# A Nanobody Against a PqqD Family Protein

The target is a PqqD family protein from Ignavibacteria.

Target sequence: MNRLNKLAVNSEGFIFDPTTGDSYTVNPTGLFIINSLREGKEIDQIAEELSKEFEETPEEISSDISDFITHLNTYNIY

Starting binder, a nanobody numbered sequentially along its chain: QVQLVESGGGLVQPGRSLRLSCAASGYISSSSIMAWYRQAPGKQRELVASIINDYLMIYADSVKGRFTISRDNGKNTVYLQMNSLKPEDTAVYYCNVDGSDYWGQGTQVTVSS

This is the structural model for those sequences.
């Protein structure tokens, strides 16, 4: 189940989870990743888009995003 | 085993700012969770701020809007910028990686008029 669709996310990177009452802050890259996942984009798509702005390869960025999602699961955000 | 050394603490008046640093020895993955905790006399150690994969930050309610956690990827260093300090922020501040059992001596922050 994609719990990200239930999050309240604003353009400044503030995130509120109404199911837990918790709030979070993301930087611009994190905001892009969160919003892209909420839109249903695949990790590889997100990584390709980010690779245009970073020196990392799309493969390296995909790995970083996968690790991030794993941590989000640990915190019951994803 | 990674060793962590906290620094930057001091005695300051209310309303002032401090920047804490935590230098890590050894390798710390960019995917690691780094955090600041604090412990006041007679109280349990509490989470102040966490940074996850350099993308997401979590703050204790008591410090939101005043404290900022950040990380220098190239230096294995995490920072805590503490603005608008209050007497209730007085504590020993510790950094931590991935929730490990290792805790250094910390750095004392004292906010008093």
């Amino acid at each position: 189940m994609n719990r990200l669709n239930k999050l309240a996310v604003n353009s400044e990177g503030f995130i509120f989870d109404p199911t837990t009452g918790d709030s979070y802050t993301v930087n611009p890259t994190g905001l892009f990743i969160i919003n892209s996942l909420r839109e249903g984009k695949e990790i590889d798509q997100i990584a390709e888009e980010l690779s245009k702005e970073f020196e990392e390869t799309p493969e390296e960025i995909s790995s970083d995003i996968s690790d991030f999602i794993t941590h989000l699961n640990t915190y019951n955000i994803y | 085993q990674v060793q962590l050394v906290e620094s930057g603490g001091g005695l300051v008046q209310p309303g002032r700012s401090l920047r804490l640093s935590c230098a890590a020895s050894g390798y710390i993955s960019s995917s690691s969770i780094m955090a600041w905790y604090r412990q006041a006399p007679g109280k349990q150690r509490e989470l102040v701020a966490s940074i996850i994969n350099d993308y997401l930050m979590i703050y204790a309610d008591s410090v939101k809007g005043r404290f900022t956690i950040s990380r220098d990827n190239g230096k294995n260093t995490v920072y805590l910028q503490m603005n608008s300090l209050k007497p209730e922020d007085t504590a020993v501040y510790y950094c931590n990686v991935d929730g490990s059992d290792y805790w250094g001596q910390g750095t004392q922050v004292t906010v008093s008029s």

Every structure and every binding outcome described here came from a structure prediction model; none was measured in a laboratory.

Candidate 1. The first candidate carried Y55F/L56M, two neighboring mutations in the binder's CDR2. Binder Y55 shared backbone hydrogen bonds with target N27 and lay against T29, G30, I33 and F68 of the target. Binder L56 touched target Y24, V26 and F68. With both mutations tried, binding to the target held about steady, per the model, so the starting design remained the best design so far. F55 kept every listed contact of Y55, while M56 added target L72 and I77. Methionine is longer and more flexible than leucine, which may explain its wider reach, but the pair cannot show what each mutation did alone.

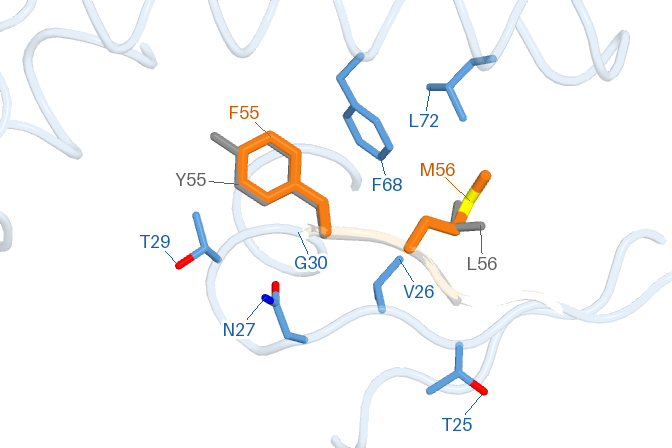
Close-up of Y55F/L56M, with the old side chains gray, the new ones orange and the target's residues, including N27, F68 and L72, blue. Here and below, any dashes link polar atoms that lie close in one sampled model; the text follows the consensus of the predictions, so the two can differ.

Candidate 2. S31Y/L56M joined a CDR1 mutation to one in CDR2. Binder S31 lay against target D67 and made a backbone hydrogen bond to target H71; binder L56 touched target Y24, V26 and F68. The double mutant was likely a better binder than the starting design, by the model's prediction, and became the best design so far. Y31 now hydrogen-bonded to target S63 and D64 and also touched D67, though its backbone bond to H71 was gone. M56 again reached L72 and I77, and the unchanged binder N53 gained a hydrogen bond to D67. Larger side chains at both positions probably covered more of the target, but the gain belongs to the pair.

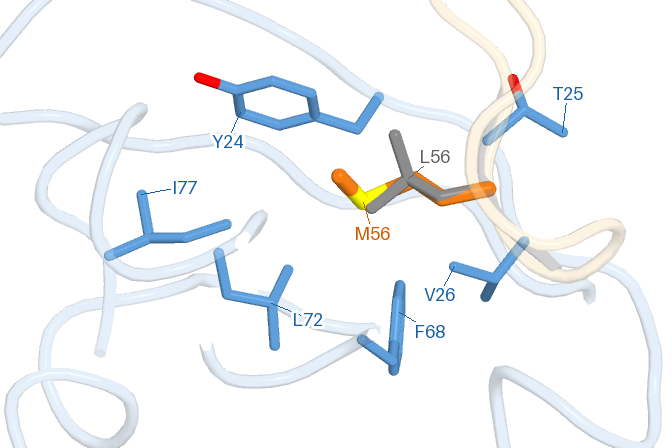
Close-up of L56M beside target residues Y24, V26, F68, L72 and I77.

Candidate 3. N53D/D54Y changed two adjacent CDR2 residues. Binder N53 hydrogen-bonded to target D67 and H71 and rested on F68, while binder D54 offered only a backbone hydrogen bond to target N27. According to the structural model, the pair decreased binding to the target, and it was not carried forward. D53 kept its bond to H71 but lost the one to D67, and Y54 added nothing to the backbone bond already there. Binder I33 also lost its contact with H71. A likely contributor is charge: D53 put a negative side chain near the target's own acids, D64 and D67.

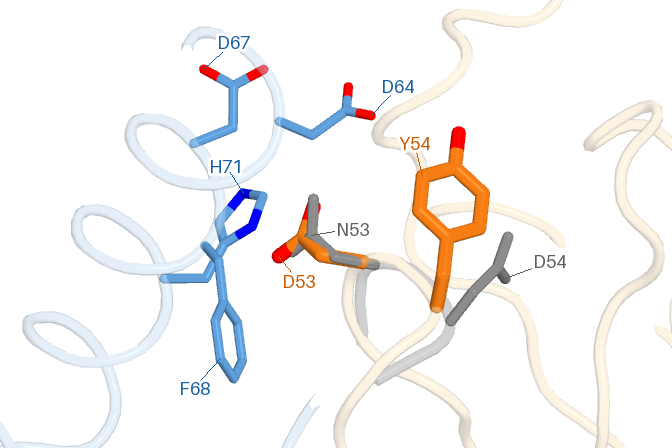
Close-up of N53D/D54Y near target residues D64, D67, F68 and H71.

Candidate 4. Y55F was now tested alone, on the design carrying Y31 and M56. Binder Y55, in CDR2, still paired backbone to backbone with target N27 and lay against target T29, G30, I33 and F68. The predicted consequence of Y55F was weakened binding, and Y55 stayed. Yet F55 held all the old contacts and even added one with target D64. The mutation removes only a hydroxyl group, and the listed contacts do not explain the loss.

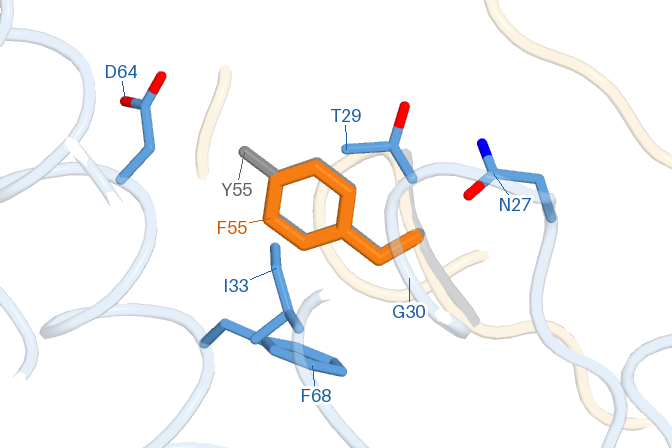
Close-up of Y55F with target residues N27, T29, G30, I33, D64 and F68.

Candidate 5. S30R/D54N paired a CDR1 mutation with one in CDR2. Binder S30 had no lasting contact with the target, and binder D54 gave its backbone hydrogen bond to target N27. For this variant, the interface with the target was predicted to bind better, and both mutations entered the best design so far. R30 formed salt bridges with target E56 and D64, and N54 kept the backbone bond. Two smaller contacts disappeared: the hydrogen bond from Y31 to S63 and the touch of M56 on I77. The likely reason is charge, since the pair added a positive side chain and removed a negative one opposite an acidic patch. How much each contributed is unresolved.

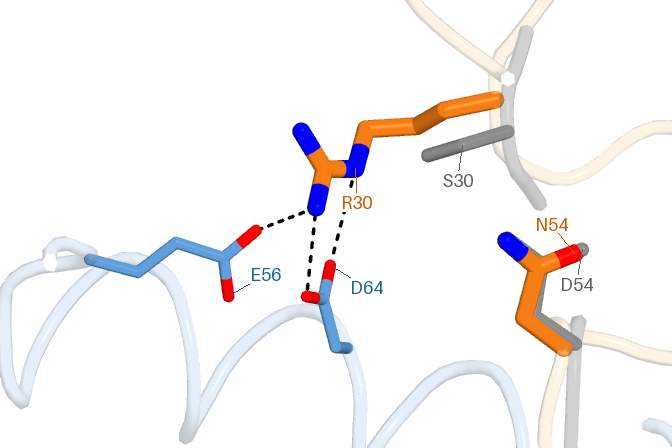
Close-up of S30R/D54N with target residues E56 and D64.

Candidate 6. Y55F was tried again, this time with R30 and N54 in the binder. As before, binder Y55 paired with the backbone of target N27 and rested against T29, G30, I33 and F68. Predicted affinity for the variant went down, and the mutation was dropped a second time. F55 kept the old contacts and again touched target D64, but the neighboring binder N53 lost its hydrogen bond to H71. That loss may have contributed, although nothing in the contacts of residue 55 itself accounts for the result.

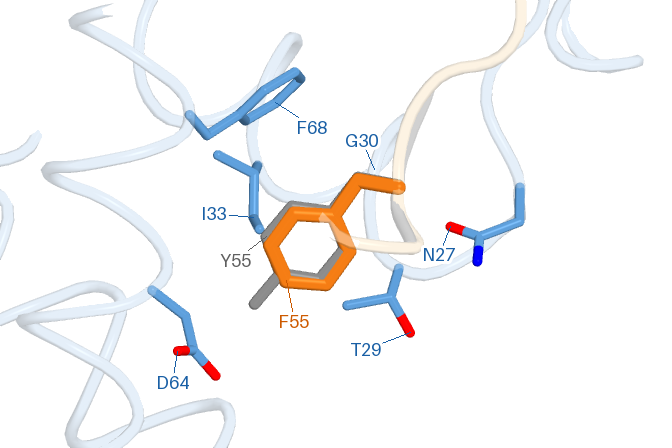
Close-up of Y55F in the later background, with target residues N27, T29, G30, I33, D64 and F68.

Candidate 7. N53L/M57I altered two CDR2 positions. Binder N53 hydrogen-bonded to target D67 and H71 and lay on F68; binder M57 paired backbone to backbone with target T25 and covered T25 and V26. With both mutations tried, binding to the target dropped sharply, per the model, and neither was kept. The binder settled in a different position. L53 touched only D64, I57 moved its backbone pairing to N27, and both salt bridges of R30 were lost. New contacts from S32, I33 and Y55 did not make up for this. Leucine cannot hydrogen-bond through its side chain, a probable part of the cost, but the two mutations cannot be separated.

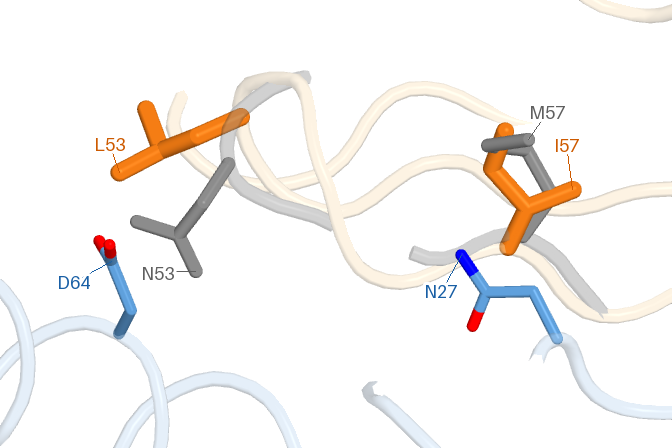
Close-up of N53L/M57I near target residues N27 and D64, with the old binder laid onto the new pose.

Candidate 8. Y31N/Y59N replaced two tyrosines, one in CDR1 and one in CDR2. Binder Y31 hydrogen-bonded to target D64 and lay against D64 and D67, whereas binder Y59 made only slight contact with target T25. The double mutant was likely on par with the best design so far, by prediction, so that design stayed as it was. N31 reproduced the listed contacts of Y31, and N59 lost the slight touch on T25. Elsewhere, I52 gained F68, while R30 lost its salt bridge with E56 and M56 its contact with Y75. Asparagine is smaller but still polar, which probably let it keep the hydrogen bond at position 31.

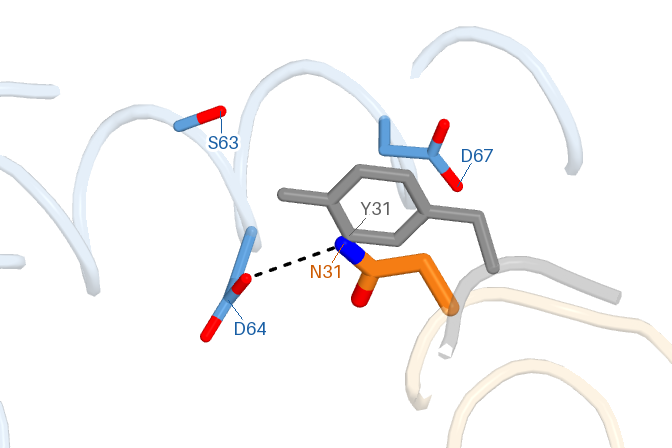
Close-up of Y31N with target residues S63, D64 and D67.

Candidate 9. Y31M/N54K again combined CDR1 and CDR2. Binder Y31 held target D64 through a hydrogen bond and touched D67 as well; binder N54 made its backbone hydrogen bond to target N27. According to the structural model, the pair decreased binding to the target, and the best design so far was unchanged. M31 lay against D67, T70 and H71 and regained a backbone bond to H71, but lost the hydrogen bond to D64. K54 formed salt bridges with E56 and D64, while R30 gave up its own bridge with E56. The two positive side chains may have competed for the same acids, so the new charge added less than it seemed to.

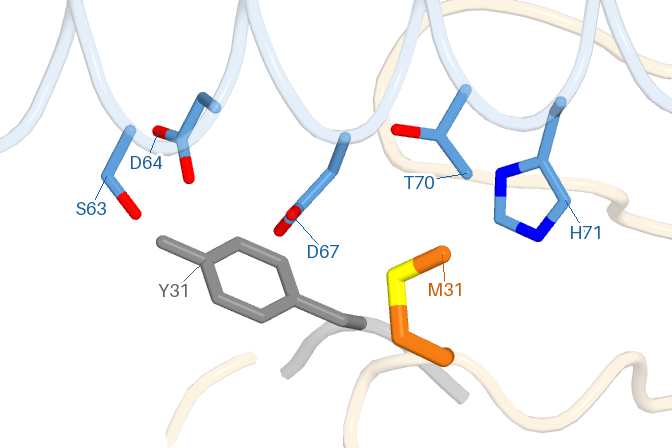
Close-up of Y31M with target residues D64, D67, T70 and H71.

Candidate 10. Y31S was a single mutation in CDR1, restoring the serine of the starting sequence in a binder that now carried R30, N54 and M56. Binder Y31 hydrogen-bonded to target D64 and lay against D64 and D67. The predicted consequence of Y31S was strengthened binding, and S31 was carried forward. The serine hydrogen-bonded to both D64 and D67 and made a backbone bond to H71. Nearby, I52 gained F68, M56 exchanged Y75 for I77, and the hydrogen bond of N53 moved from D67 to the backbone of D64. A small polar side chain probably suits this acidic spot because it can bond without taking up much room.

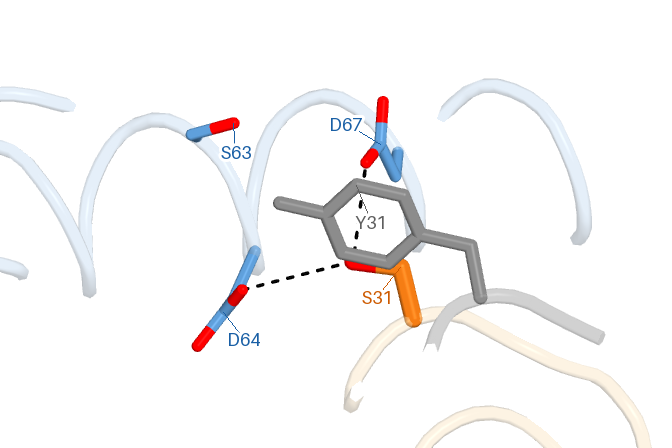
Close-up of Y31S with target residues S63, D64 and D67.

Candidate 11. I33Y changed a CDR1 residue that lay against target H71. For this variant, the interface with the target was predicted to bind far worse, and I33 was retained. Y33 made no lasting contact with the target. The backbone bond from S31 to H71, the contact of I52 with F68 and the hydrogen bond from N53 to the backbone of D64 were all lost as well; M56 gained only Y75. Tyrosine is much larger than isoleucine and probably did not fit the same space.

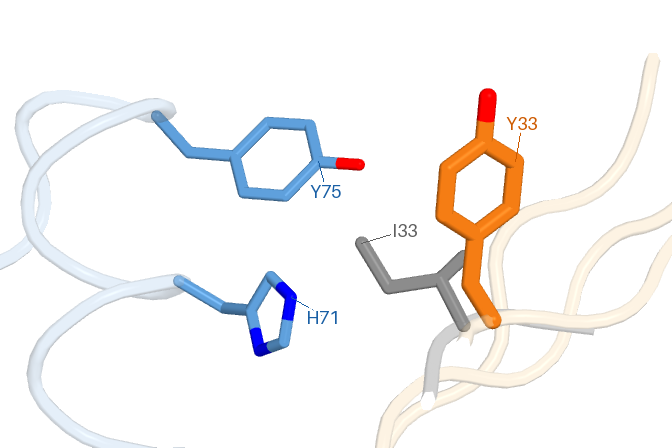
Close-up of I33Y with target residues H71 and Y75.

Candidate 12. R30Y, also in CDR1, replaced the arginine whose salt bridge reached target D64. Predicted affinity for the variant went down by a large margin, and R30 stayed in the best design so far. Y30 still lay against D64, but without the salt bridge. S31 lost its hydrogen bond to D67, I52 its contact with F68, and N53 its bond to the backbone of D64. Tyrosine carries no positive charge, so touching the acid was probably a poor substitute for pairing with it.

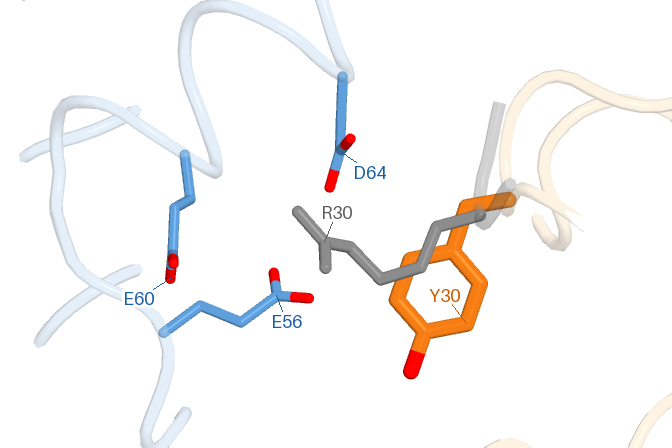
Close-up of R30Y with target residues E56, E60 and D64.

Candidate 13. R30M/I52G removed the CDR1 arginine that bridged to target D64 and cut back a CDR2 isoleucine that lay against target F68, H71 and Y75. With both mutations tried, binding to the target dropped sharply, per the model, and both were rejected. The model could not place this binder reliably, so no new contacts can be read. Losing a positive charge and a nonpolar side chain together is a plausible cause, but their shares are unknown.

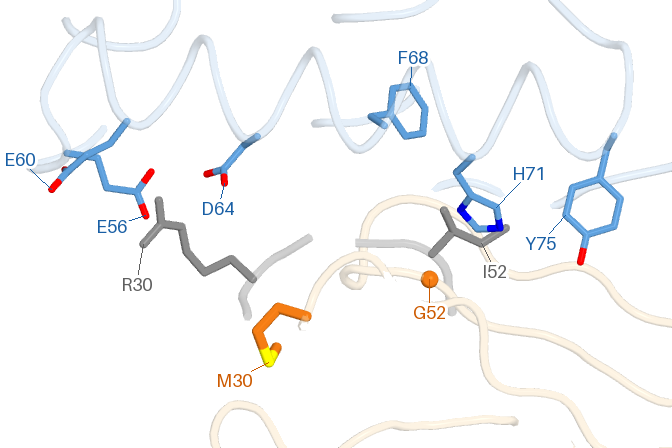
Close-up of R30M/I52G with target residues E56, D64, F68, H71 and Y75.

Candidate 14. Y55R/I58L changed two CDR2 residues. Binder Y55 paired with the backbone of target N27 and lay against T29, G30, I33 and F68; binder I58 touched target Y24 and Y75. The double mutant was likely a far poorer binder than the best design so far, by prediction, and was set aside. The binder moved on the target. R55 turned to F54 and a salt bridge with E56, keeping only one backbone bond to N27, and L58 touched Y24, L72 and I77. Y37, L47 and S50 made new contacts, but S31 lost all of its own. A charged side chain probably suits the largely nonpolar site around I33 and F68 badly, though I58L may also have contributed.

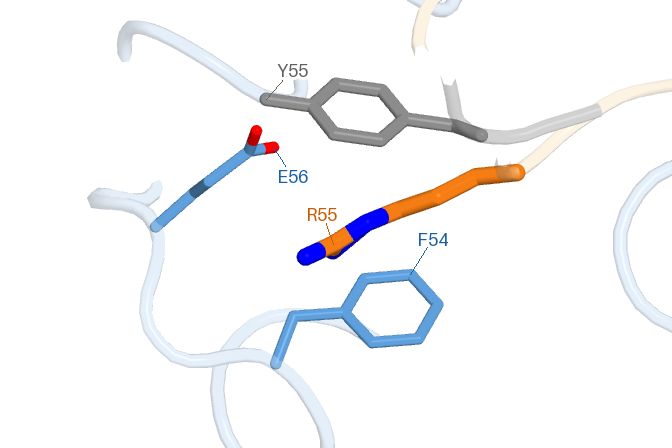
Close-up of Y55R near target residues F54 and E56, with the old binder laid onto the new pose.

Candidate 15. N53Q/Y55L changed two CDR2 positions at once. Binder N53 hydrogen-bonded to the backbone of target D64 and lay on F68; binder Y55 had its backbone pairing with target N27 and its contacts with T29, G30, I33 and F68. According to the structural model, the pair increased binding to the target, and both mutations were carried forward. Q53 bonded to the backbones of D64 and F68 and also touched D67 and H71. L55 kept every listed contact of Y55, while M56 lost I77. Glutamine is longer than asparagine with the same polar group, which probably helped it reach further. Credit still belongs to the pair.

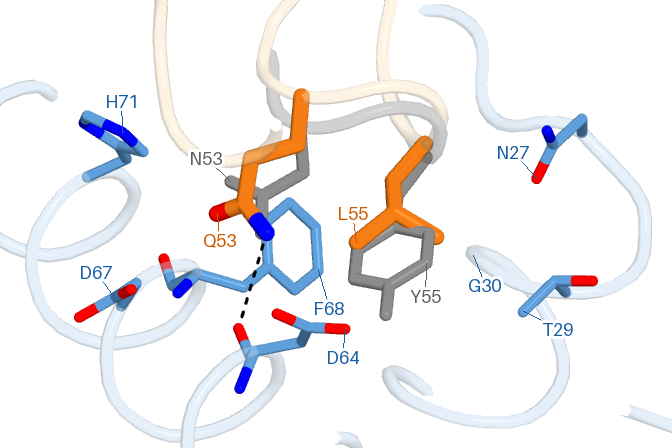
Close-up of N53Q/Y55L with target residues N27, T29, G30, D64, D67, F68 and H71.

Candidate 16. S31I/N54H returned to CDR1 and CDR2. Binder S31 hydrogen-bonded to target D67 and made a backbone bond to H71; binder N54 made its backbone bond to target N27. The predicted consequence of the pair was weakened binding, and the best design so far was kept. I31 had no lasting contact with the target, and H54 merely preserved the backbone bond. S32 and Q53 gained hydrogen bonds to D67, but Q53 lost its hold on F68. Isoleucine has no polar group to offer D67, a likely part of the loss.

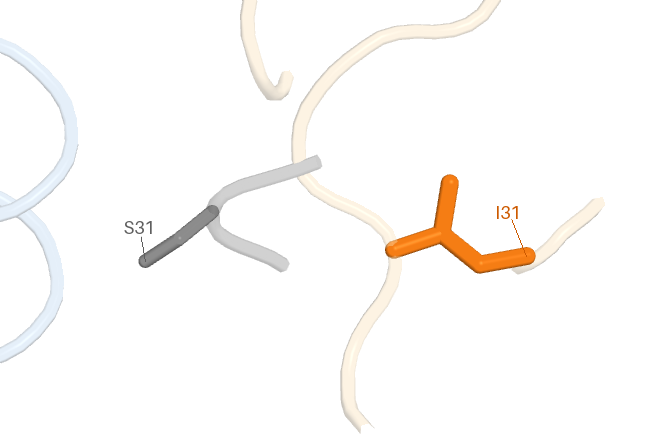
Close-up of S31I, with the old binder laid onto the new pose and no target residue close enough to be drawn.

Candidate 17. M57I/I58V trimmed two adjacent CDR2 side chains. Binder M57 paired backbone to backbone with target T25 and covered T25 and V26; binder I58 touched target Y24 and Y75. For this variant, the interface with the target was predicted to bind far worse, and neither mutation was kept. I57 retained the backbone pairing but lost the side-chain contacts, and V58 kept Y24 but not Y75, which M56 now touched instead. The shorter side chains probably covered the target less well.

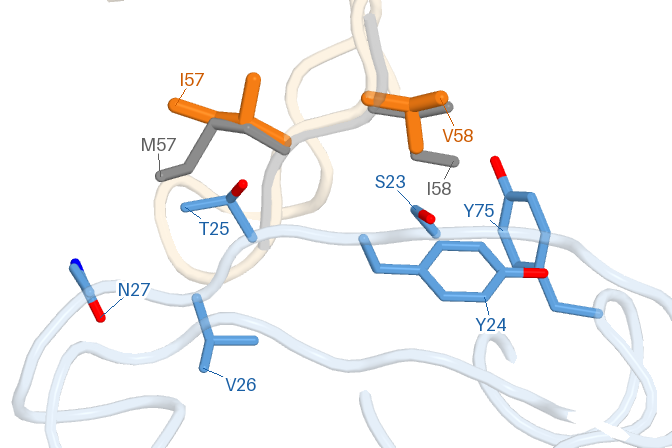
Close-up of M57I/I58V with target residues Y24, T25, V26, N27 and Y75.

The best design overall was the one reached with candidate 15. It differs from the start by S30R, N53Q, D54N, Y55L and L56M, and it was predicted to bind far better than the starting nanobody.

Final binder sequence: QVQLVESGGGLVQPGRSLRLSCAASGYISRSSIMAWYRQAPGKQRELVASIIQNLMMIYADSVKGRFTISRDNGKNTVYLQMNSLKPEDTAVYYCNVDGSDYWGQGTQVTVSS

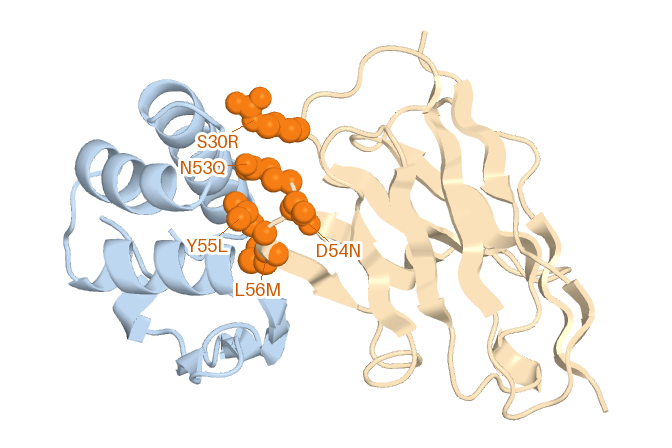
The whole final complex, with the target pale blue, the binder pale orange and the side chains that differ from the start shown as orange spheres.

What this target wants from a binder, as far as the predictions show, is a polar and positively charged CDR1 edge beside a mostly nonpolar CDR2. At position 30 they favor arginine, which pairs with target D64; tyrosine alone cost a great deal there. At position 31 they favor a small polar residue. Serine beat tyrosine in the later background, asparagine came out level alongside a second mutation, and the variants with methionine or isoleucine did worse, though each had a partner. Position 33 favors isoleucine over the bulkier tyrosine.

In CDR2, position 53 favors an uncharged polar side chain, with glutamine in the best design; aspartate and leucine both appeared in weaker pairs. Position 54 works mainly through its backbone bond to target N27. Asparagine is the predicted choice, but it was never tested alone. Position 55 lies in a largely nonpolar site and accepted leucine in a winning pair. Phenylalanine was worse twice for reasons the contacts leave open, and arginine fared badly in a pair. Methionine at 56 is favored, again only from paired evidence.

The predictions also favor keeping I52, M57 and I58, which cover target residues from Y24 to V26 and from F68 to Y75, although every mutation there came with another. K64, which hydrogen-bonds to target S23, was never varied. The main things to avoid are negative charge facing D64 and D67, loss of the arginine at 30, and shortened nonpolar side chains along the strand.